# Reading a minibinder interface, replacement by replacement

A phenylalanine on a loop is the landmark of this site on the DUF1292 domain-containing protein from Veillonella. The site also takes in neighbouring strands, an acidic loop and part of a helix.

Target sequence: MATDAILDFYDALDFEIIDFDGYDTLFVELLDDGTYATVSDDDGHMPDTLDTPIVFNVYDDTDSFQWSVSLNDSHQLQALLEEHTSTEDFLNALQMIRTENIENYQ

Starting minibinder, 87 residues: SKQEEIEILKNIFLEVLEKVKGLNLSDKETIELGATLAAIYKNFRKEGYKIVSKEEAFDVFQYWAEKEGVELDFSLLRKEFLKFVKQ

Backbone model:
Amino acid sequence: MATDAILDFYDALDFEIIDFDGYDTLFVELLDDGTYATVSDDDGHMPDTLDTPIVFNVYDDTDSFQWSVSLNDSHQLQALLEEHTSTEDFLNALQMIRTENIENYQ
Amino acid sequence: SKQEEIEILKNIFLEVLEKVKGLNLSDKETIELGATLAAIYKNFRKEGYKIVSKEEAFDVFQYWAEKEGVELDFSLLRKEFLKFVKQ
């Protein structure tokens, strides 16, 4: 169960809470073409602390999953959003993290 | 370490990808592949490799599938993988 602090944190990042199949889900539109993202913890649930690892999931306008990336915590996501003001730069930064997570970027 | 676990998963997943490379999987076959990947991940954890999460493990599989040019329905596959890991 998400606390008020978590809801306030994600609201400040322009995430919405949507109901999907009985679960509250953190949601944000990314691009004008209907591309969107969701955020969850490692079990697919709303994170219950800001310090728990999270998964950033990207979907297209037909709700088809595209890719995901694991982040250390919600603070890392916030830092990336603050550091990269264009959506394209932000998504590119996430792709670099995804590559590093998998290949231990060299 | 996490890097060691990712390398082990990569090697296992590359063998799986070789078996499906060039095939046009049906939805049923994709669901079956999802169950196979879940069994692999569950056995991986049973052997004591517990640093890599199920979402990270799937992302490793998808990354190398893309790198190897293997076309799969990742949306269906991920959904089924995660479902079967919970079972």

All structures and outcomes here are computed predictions, and none comes from an experiment. Each candidate is made from, and compared with, the parent sequence, meaning the best design so far. Replacements are always in the binder.

## 1. S75V

Problem: S75, in binder helix 4, rests against target S64 and F65 and hydrogen-bonds to the F65 backbone. What does valine do here?

Solution: The candidate underperforms in silico, and its placement on the target is uncertain. Valine has no hydroxyl, so losing the hydrogen bond is a likely cause.

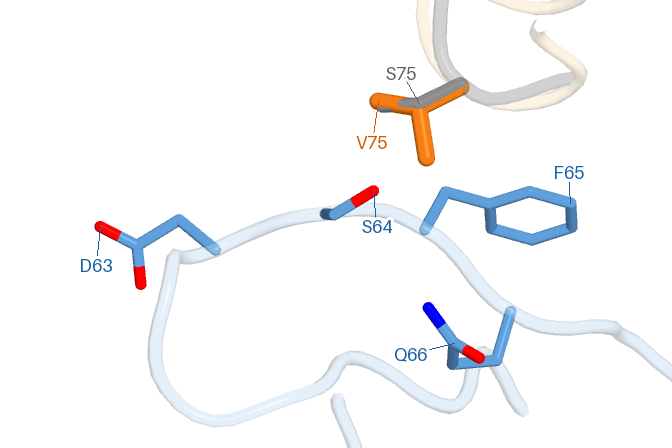
S75V overlaid on the earlier pose, with the old side chain gray, the new one orange and target S64, F65 and Q66 blue. Here and below, any dashes link polar atoms that lie close in one sampled model; the description keeps to bonds found in a majority of the models.

## 2. S75D

Problem: How does a polar residue, aspartate, fare in place of the same serine against target S64 and F65?

Solution: It scores below the parent sequence, with no dependable bound arrangement. Polarity alone seems insufficient, perhaps because a charged aspartate side chain cannot donate a hydrogen bond as serine can.

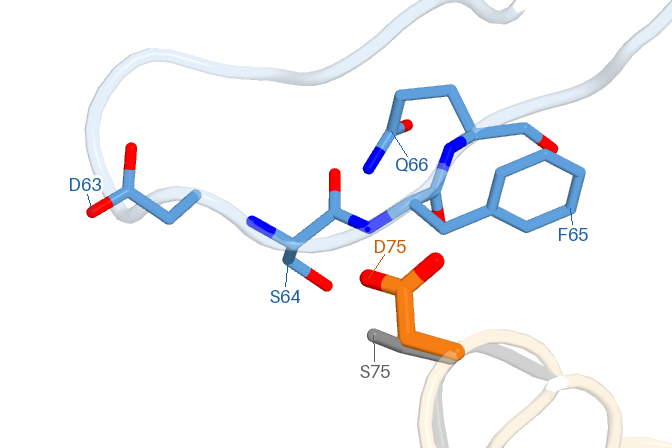
S75D overlaid on the earlier pose, beside target D63, S64 and F65.

## 3. I6V

Problem: I6, in binder helix 1, leans on I102 of the target helix. What follows from shortening it to valine?

Solution: The replacement is predicted to diminish binding. No reliable complex emerges, but isoleucine's extra carbon may be needed to reach this hydrophobic partner.

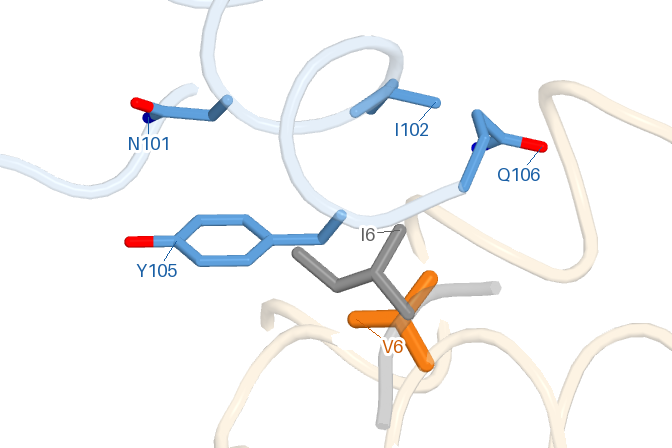
I6V near target N101, I102 and Y105.

## 4. K54Y

Problem: K54, in binder helix 3, forms a salt bridge with target D43. What happens when tyrosine takes its place?

Solution: The candidate outperforms the start in silico and becomes the parent sequence. Y54 lies against target D43 and hydrogen-bonds to its backbone, while binder E56 eases away from target S70. In this setting, the ring's contacts apparently outweigh the lost charge pair.

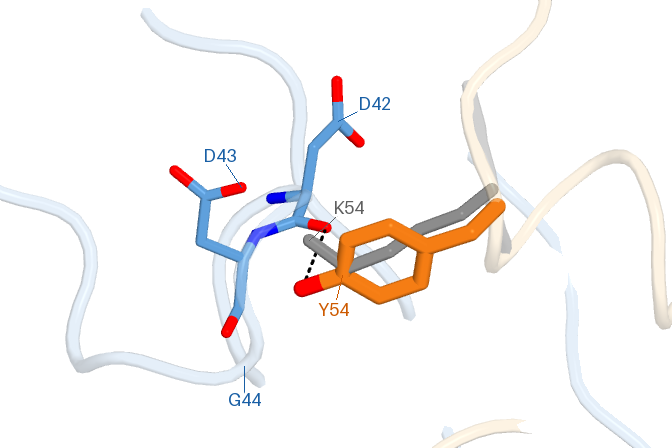
K54Y beside target D42, D43 and G44.

## 5. E56L and S75Y

Problem: Binder E56, in helix 3, grazes target S70, while binder S75 hydrogen-bonds to target S64 and the F65 backbone. How do leucine and tyrosine compare?

Solution: Together they score far below the parent sequence, and the binding mode is unresolved. Tyrosine may crowd the loop, though the effects cannot be separated.

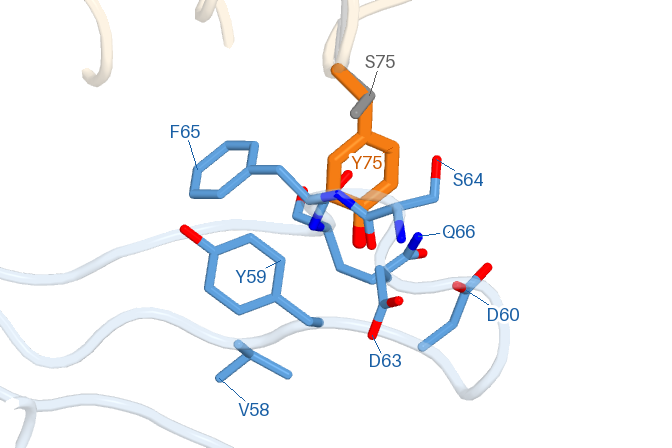
S75Y overlaid on the earlier pose, near target D63, S64 and F65.

## 6. E7V

Problem: E7, in binder helix 1, makes no lasting contact with the target. Does changing it to valine matter?

Solution: It is predicted to be very harmful, leaving no trustworthy placement. The contacts do not explain this, although valine's weak preference for helices could contribute.

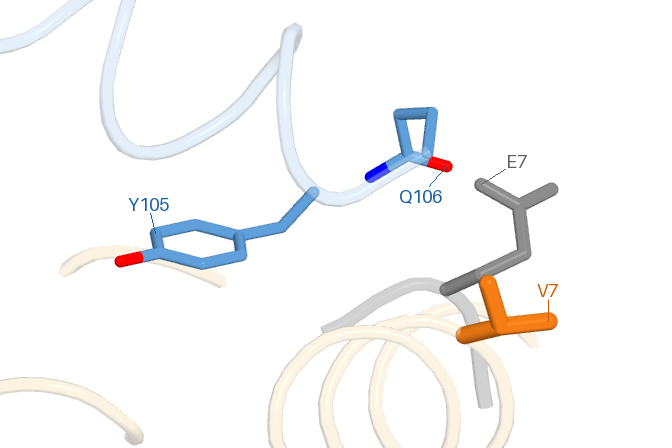
E7V with target Y105 and Q106.

## 7. K10R

Problem: K10, also in binder helix 1, has no regular partner on the target. What does arginine, with the same charge, do?

Solution: The candidate underperforms badly in silico and cannot be placed with confidence. Again, the contacts offer no explanation.

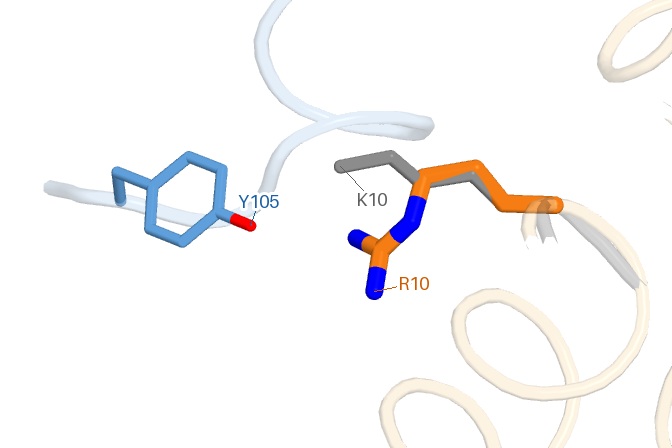
K10R overlaid on the earlier pose, near target Y105.

## 8. E55H and F74L

Problem: E55, in binder helix 3, sits against target V55, and F74, in binder helix 4, brushes target F65. What do histidine and leucine bring?

Solution: The pair is predicted to diminish binding. H55 keeps target V55 and adds packing and a hydrogen bond to the D42 backbone, while L74 remains peripheral. Binder E56 regains target S70, but binder W64 leaves target E103. Gains at the loop may come at the expense of the helix contact.

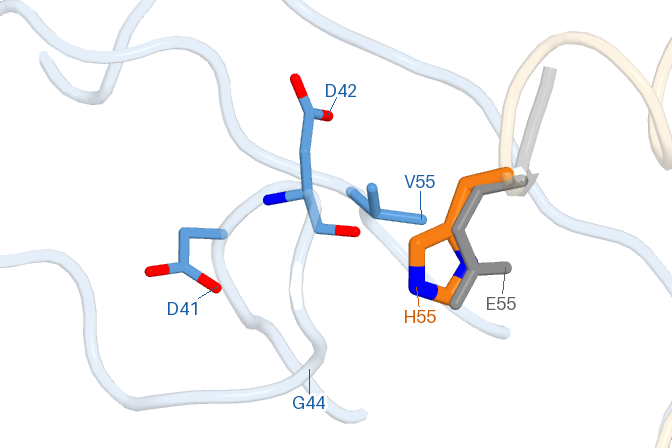
E55H near target D42, G44 and V55.

## 9. D59Q and R78H

Problem: D59, in binder helix 3, forms a salt bridge with target R98. R78, in binder helix 4, hydrogen-bonds to target N57 and lies against F65. What happens with glutamine and histidine?

Solution: The candidate scores far above the parent sequence, and both replacements carry forward. Q59 hydrogen-bonds to the target S68 backbone and touches I102, while H78 stays on target F65. The binder shifts: its S53 reaches target S70 and its Y54 meets target D42 and V55, although its Q62 and Y63 lose hydrogen bonds. Glutamine's amide plausibly suits an exposed strand backbone, but neither replacement can take sole credit.

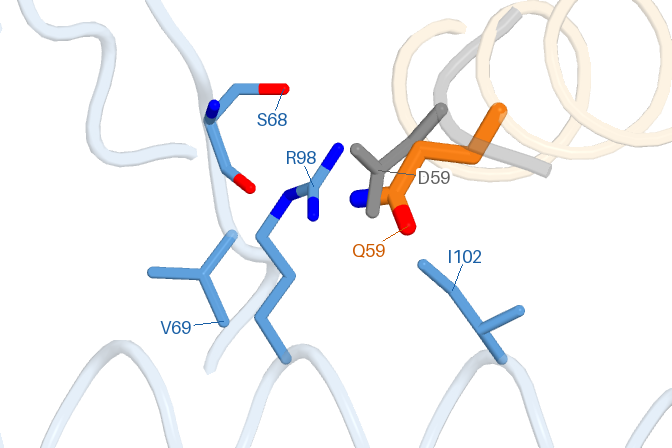
D59Q among target S68, V69, R98 and I102.

## 10. Y41R and E55N

Problem: Y41, in binder helix 2, skims target D42. Binder E55 now lies across target V55, S68 and V69, with hydrogen bonds to S68, S70 and the strand backbone. How do arginine and asparagine fare?

Solution: They are predicted to diminish binding sharply. R41 forms salt bridges with target D42 and D43, but N55 loses the backbone bonds, and binder Y63 leaves target I102. The new charge pairs may not repay a looser fit along strand and helix.

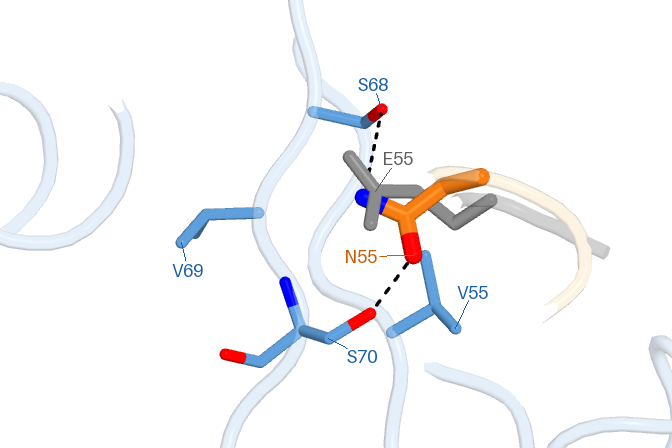
E55N beside target V55, S68, V69 and S70.

## 11. F74R

Problem: Binder F74 has only a glancing contact with target F65. What does a long, charged arginine change?

Solution: It is predicted to be harmless, with no clear gain, and is not kept. R74 settles against target F65 and hydrogen-bonds to the Q66 backbone. The cost of ordering a flexible side chain may cancel these contacts.

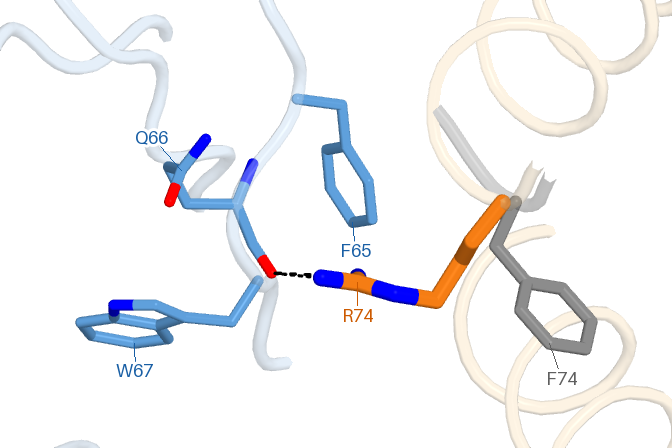
F74R next to target F65, Q66 and W67.

## 12. E56D

Problem: Binder E56 now rests on target S70 and Y105. What if the same charge sits on a shorter side chain?

Solution: The candidate scores far below the parent sequence. D56 hydrogen-bonds to both residues, yet binder E55 loses its bond to the target S70 backbone and binder Y63 loses target I102. The shorter reach may pull neighbours out of position.

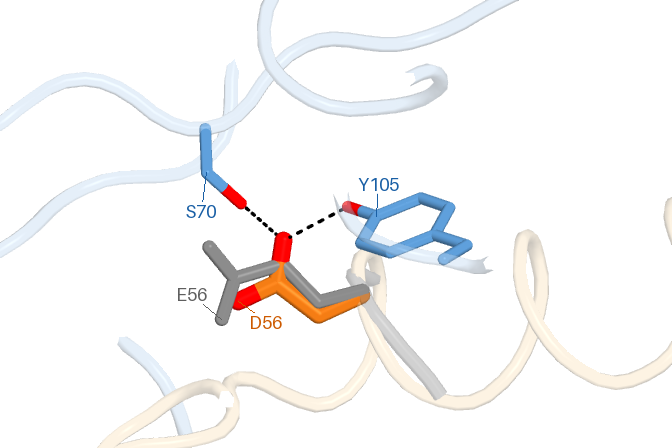
E56D with target S70 and Y105.

## 13. V60I

Problem: V60, in binder helix 3, does not consistently reach the target. What does isoleucine's extra carbon do?

Solution: The candidate scores about level with the parent sequence, which stays. I60 touches target Y105, a contact perhaps too peripheral to matter.

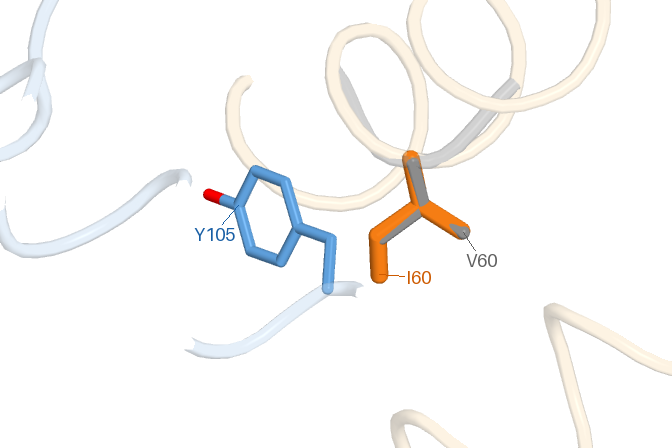
V60I beside target Y105.

## 14. R45K and F58D

Problem: R45, in binder helix 2, hovers at the edge of target D42 and D43, and F58, in binder helix 3, grazes target F65. What comes of lysine and aspartate?

Solution: The pair is predicted to be harmful. K45 only brushes target D42, and D58 finds no stable partner. An acid replacing a ring near target F65 may be unfavorable, but such faint contacts leave the cause open.

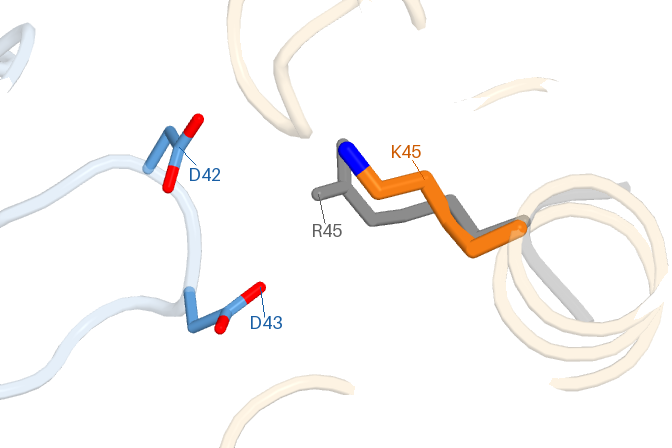
R45K near target D42 and D43.

## 15. Y54W and S75T

Problem: Binder Y54 covers target D42, D43, G44 and V55 and hydrogen-bonds to N57. Binder S75 bonds to target S64 and the F65 backbone. How do their larger relatives perform?

Solution: They underperform severely in silico, with no credible docking arrangement. Either could cause crowding, and trouble from threonine would fit the other replacements of S75.

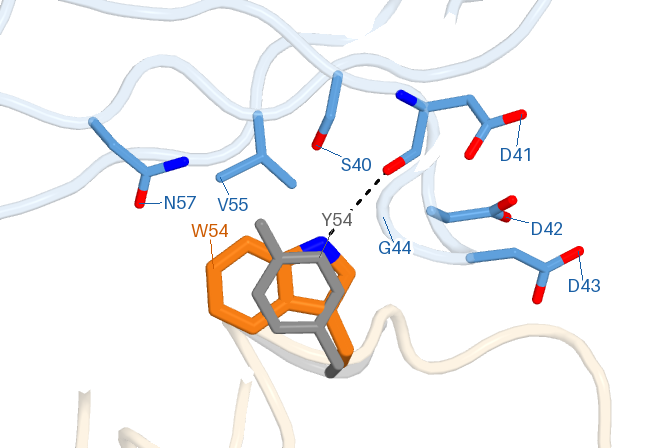
Y54W among target D42, D43, V55 and N57.

## 16. H78V and K86N

Problem: Binder H78 leans on target F65. K86, near the end of binder helix 4, touches target Y23 and G44, and its backbone hydrogen-bonds to Y23 and H45. What do valine and asparagine do?

Solution: They are predicted to diminish binding greatly. V78 still meets target F65, but N86 disengages. The binder shifts, recovering hydrogen bonds from its Q62 and Y63 while its S53 and Y54 lose contacts. Releasing the helix end may contribute, as may losing the histidine ring.

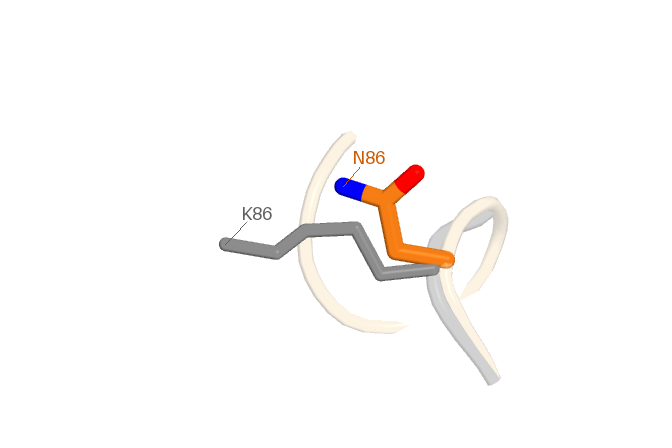
K86N with the old binder overlaid on the new pose and no target residue close enough to draw.

## 17. Q62M and K86V

Problem: Q62, in binder helix 3, currently lacks a steady partner, while binder K86 engages target Y23, G44 and H45. What about methionine and valine?

Solution: The candidate roughly matches the parent sequence in silico and is not carried forward. M62 meets target F65, V86 retains the packing and the backbone bond to target H45, and binder L82 reaches target Y23. This suggests that position 86 need not be charged, although methionine could mask a loss.

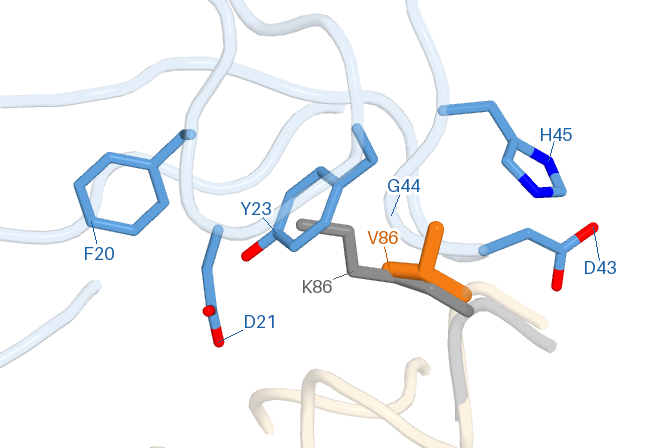
K86V near target Y23, G44 and H45.

## 18. Y54K

Problem: Binder Y54 spans target D42 to G44, touches V55 and bonds to N57. What happens if lysine returns, now alongside binder Q59 and H78?

Solution: It is predicted to boost binding greatly and is kept. K54 forms salt bridges with target D42 and D43. The binder shifts, so its S53 and the backbones of its K54 and E55 hydrogen-bond to target D42. Binder I6 regains target I102, while binder S53 and E55 release target S70 and S68, respectively. Since tyrosine scores above lysine in candidate 4, the preference here appears to depend on positions 59 and 78.

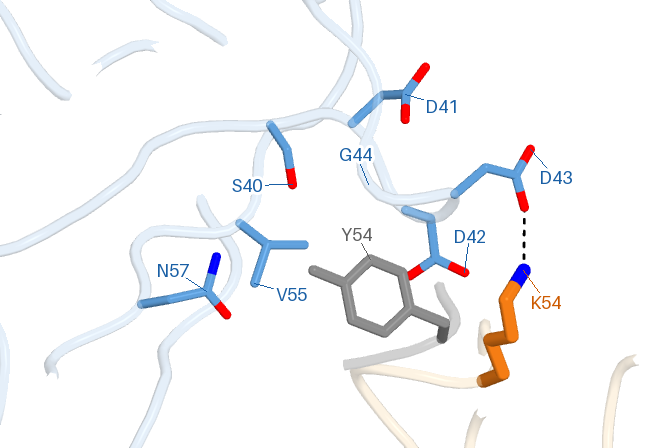
Y54K among target D42, D43, V55 and N57.

## What this target wants

Candidate 18 is the best overall. It scores far above the start and differs from it only by D59Q and R78H.

Final sequence: SKQEEIEILKNIFLEVLEKVKGLNLSDKETIELGATLAAIYKNFRKEGYKIVSKEEAFQVFQYWAEKEGVELDFSLLHKEFLKFVKQ

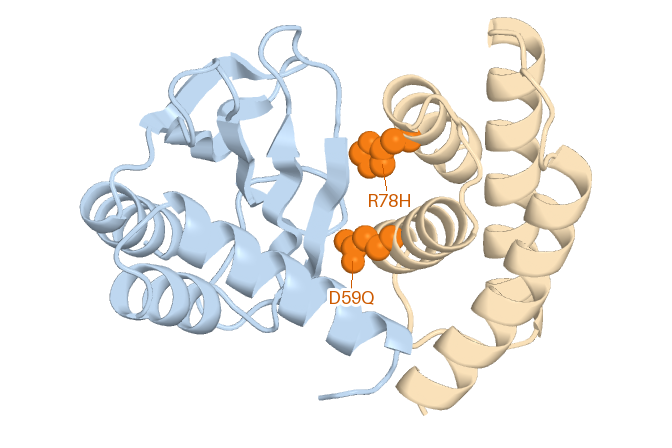
The final complex, with the target pale blue, the binder pale orange and the side chains from D59Q and R78H as orange spheres.

In this confidently modelled complex, binder helix 3 carries most of the interface. At the target's acidic D42 and D43, the predictions favor a positive K54, provided Q59 and H78 are present, flanked by hydrogen-bonding S53 and E55. Along the target strand they favor amides: binder Q59 bonds to target S68 and S70, and binder Q62 to the target Q66 backbone. Binder position 56 does better with glutamate than aspartate.

On the target helix, the favored design covers I102 with large hydrophobic side chains, binder I6, Y63 and W64, and pairs binder E66 with target R98. Around target F65 it places the rings of binder F58 and H78 and the small hydroxyl side chain of binder S75.

The predictions argue against replacing S75, shortening I6 or E56, or assuming that E7 and K10 are free to change because they lack steady contacts. They also caution against judging a replacement by its new bonds alone, since the rest of the interface can move with it.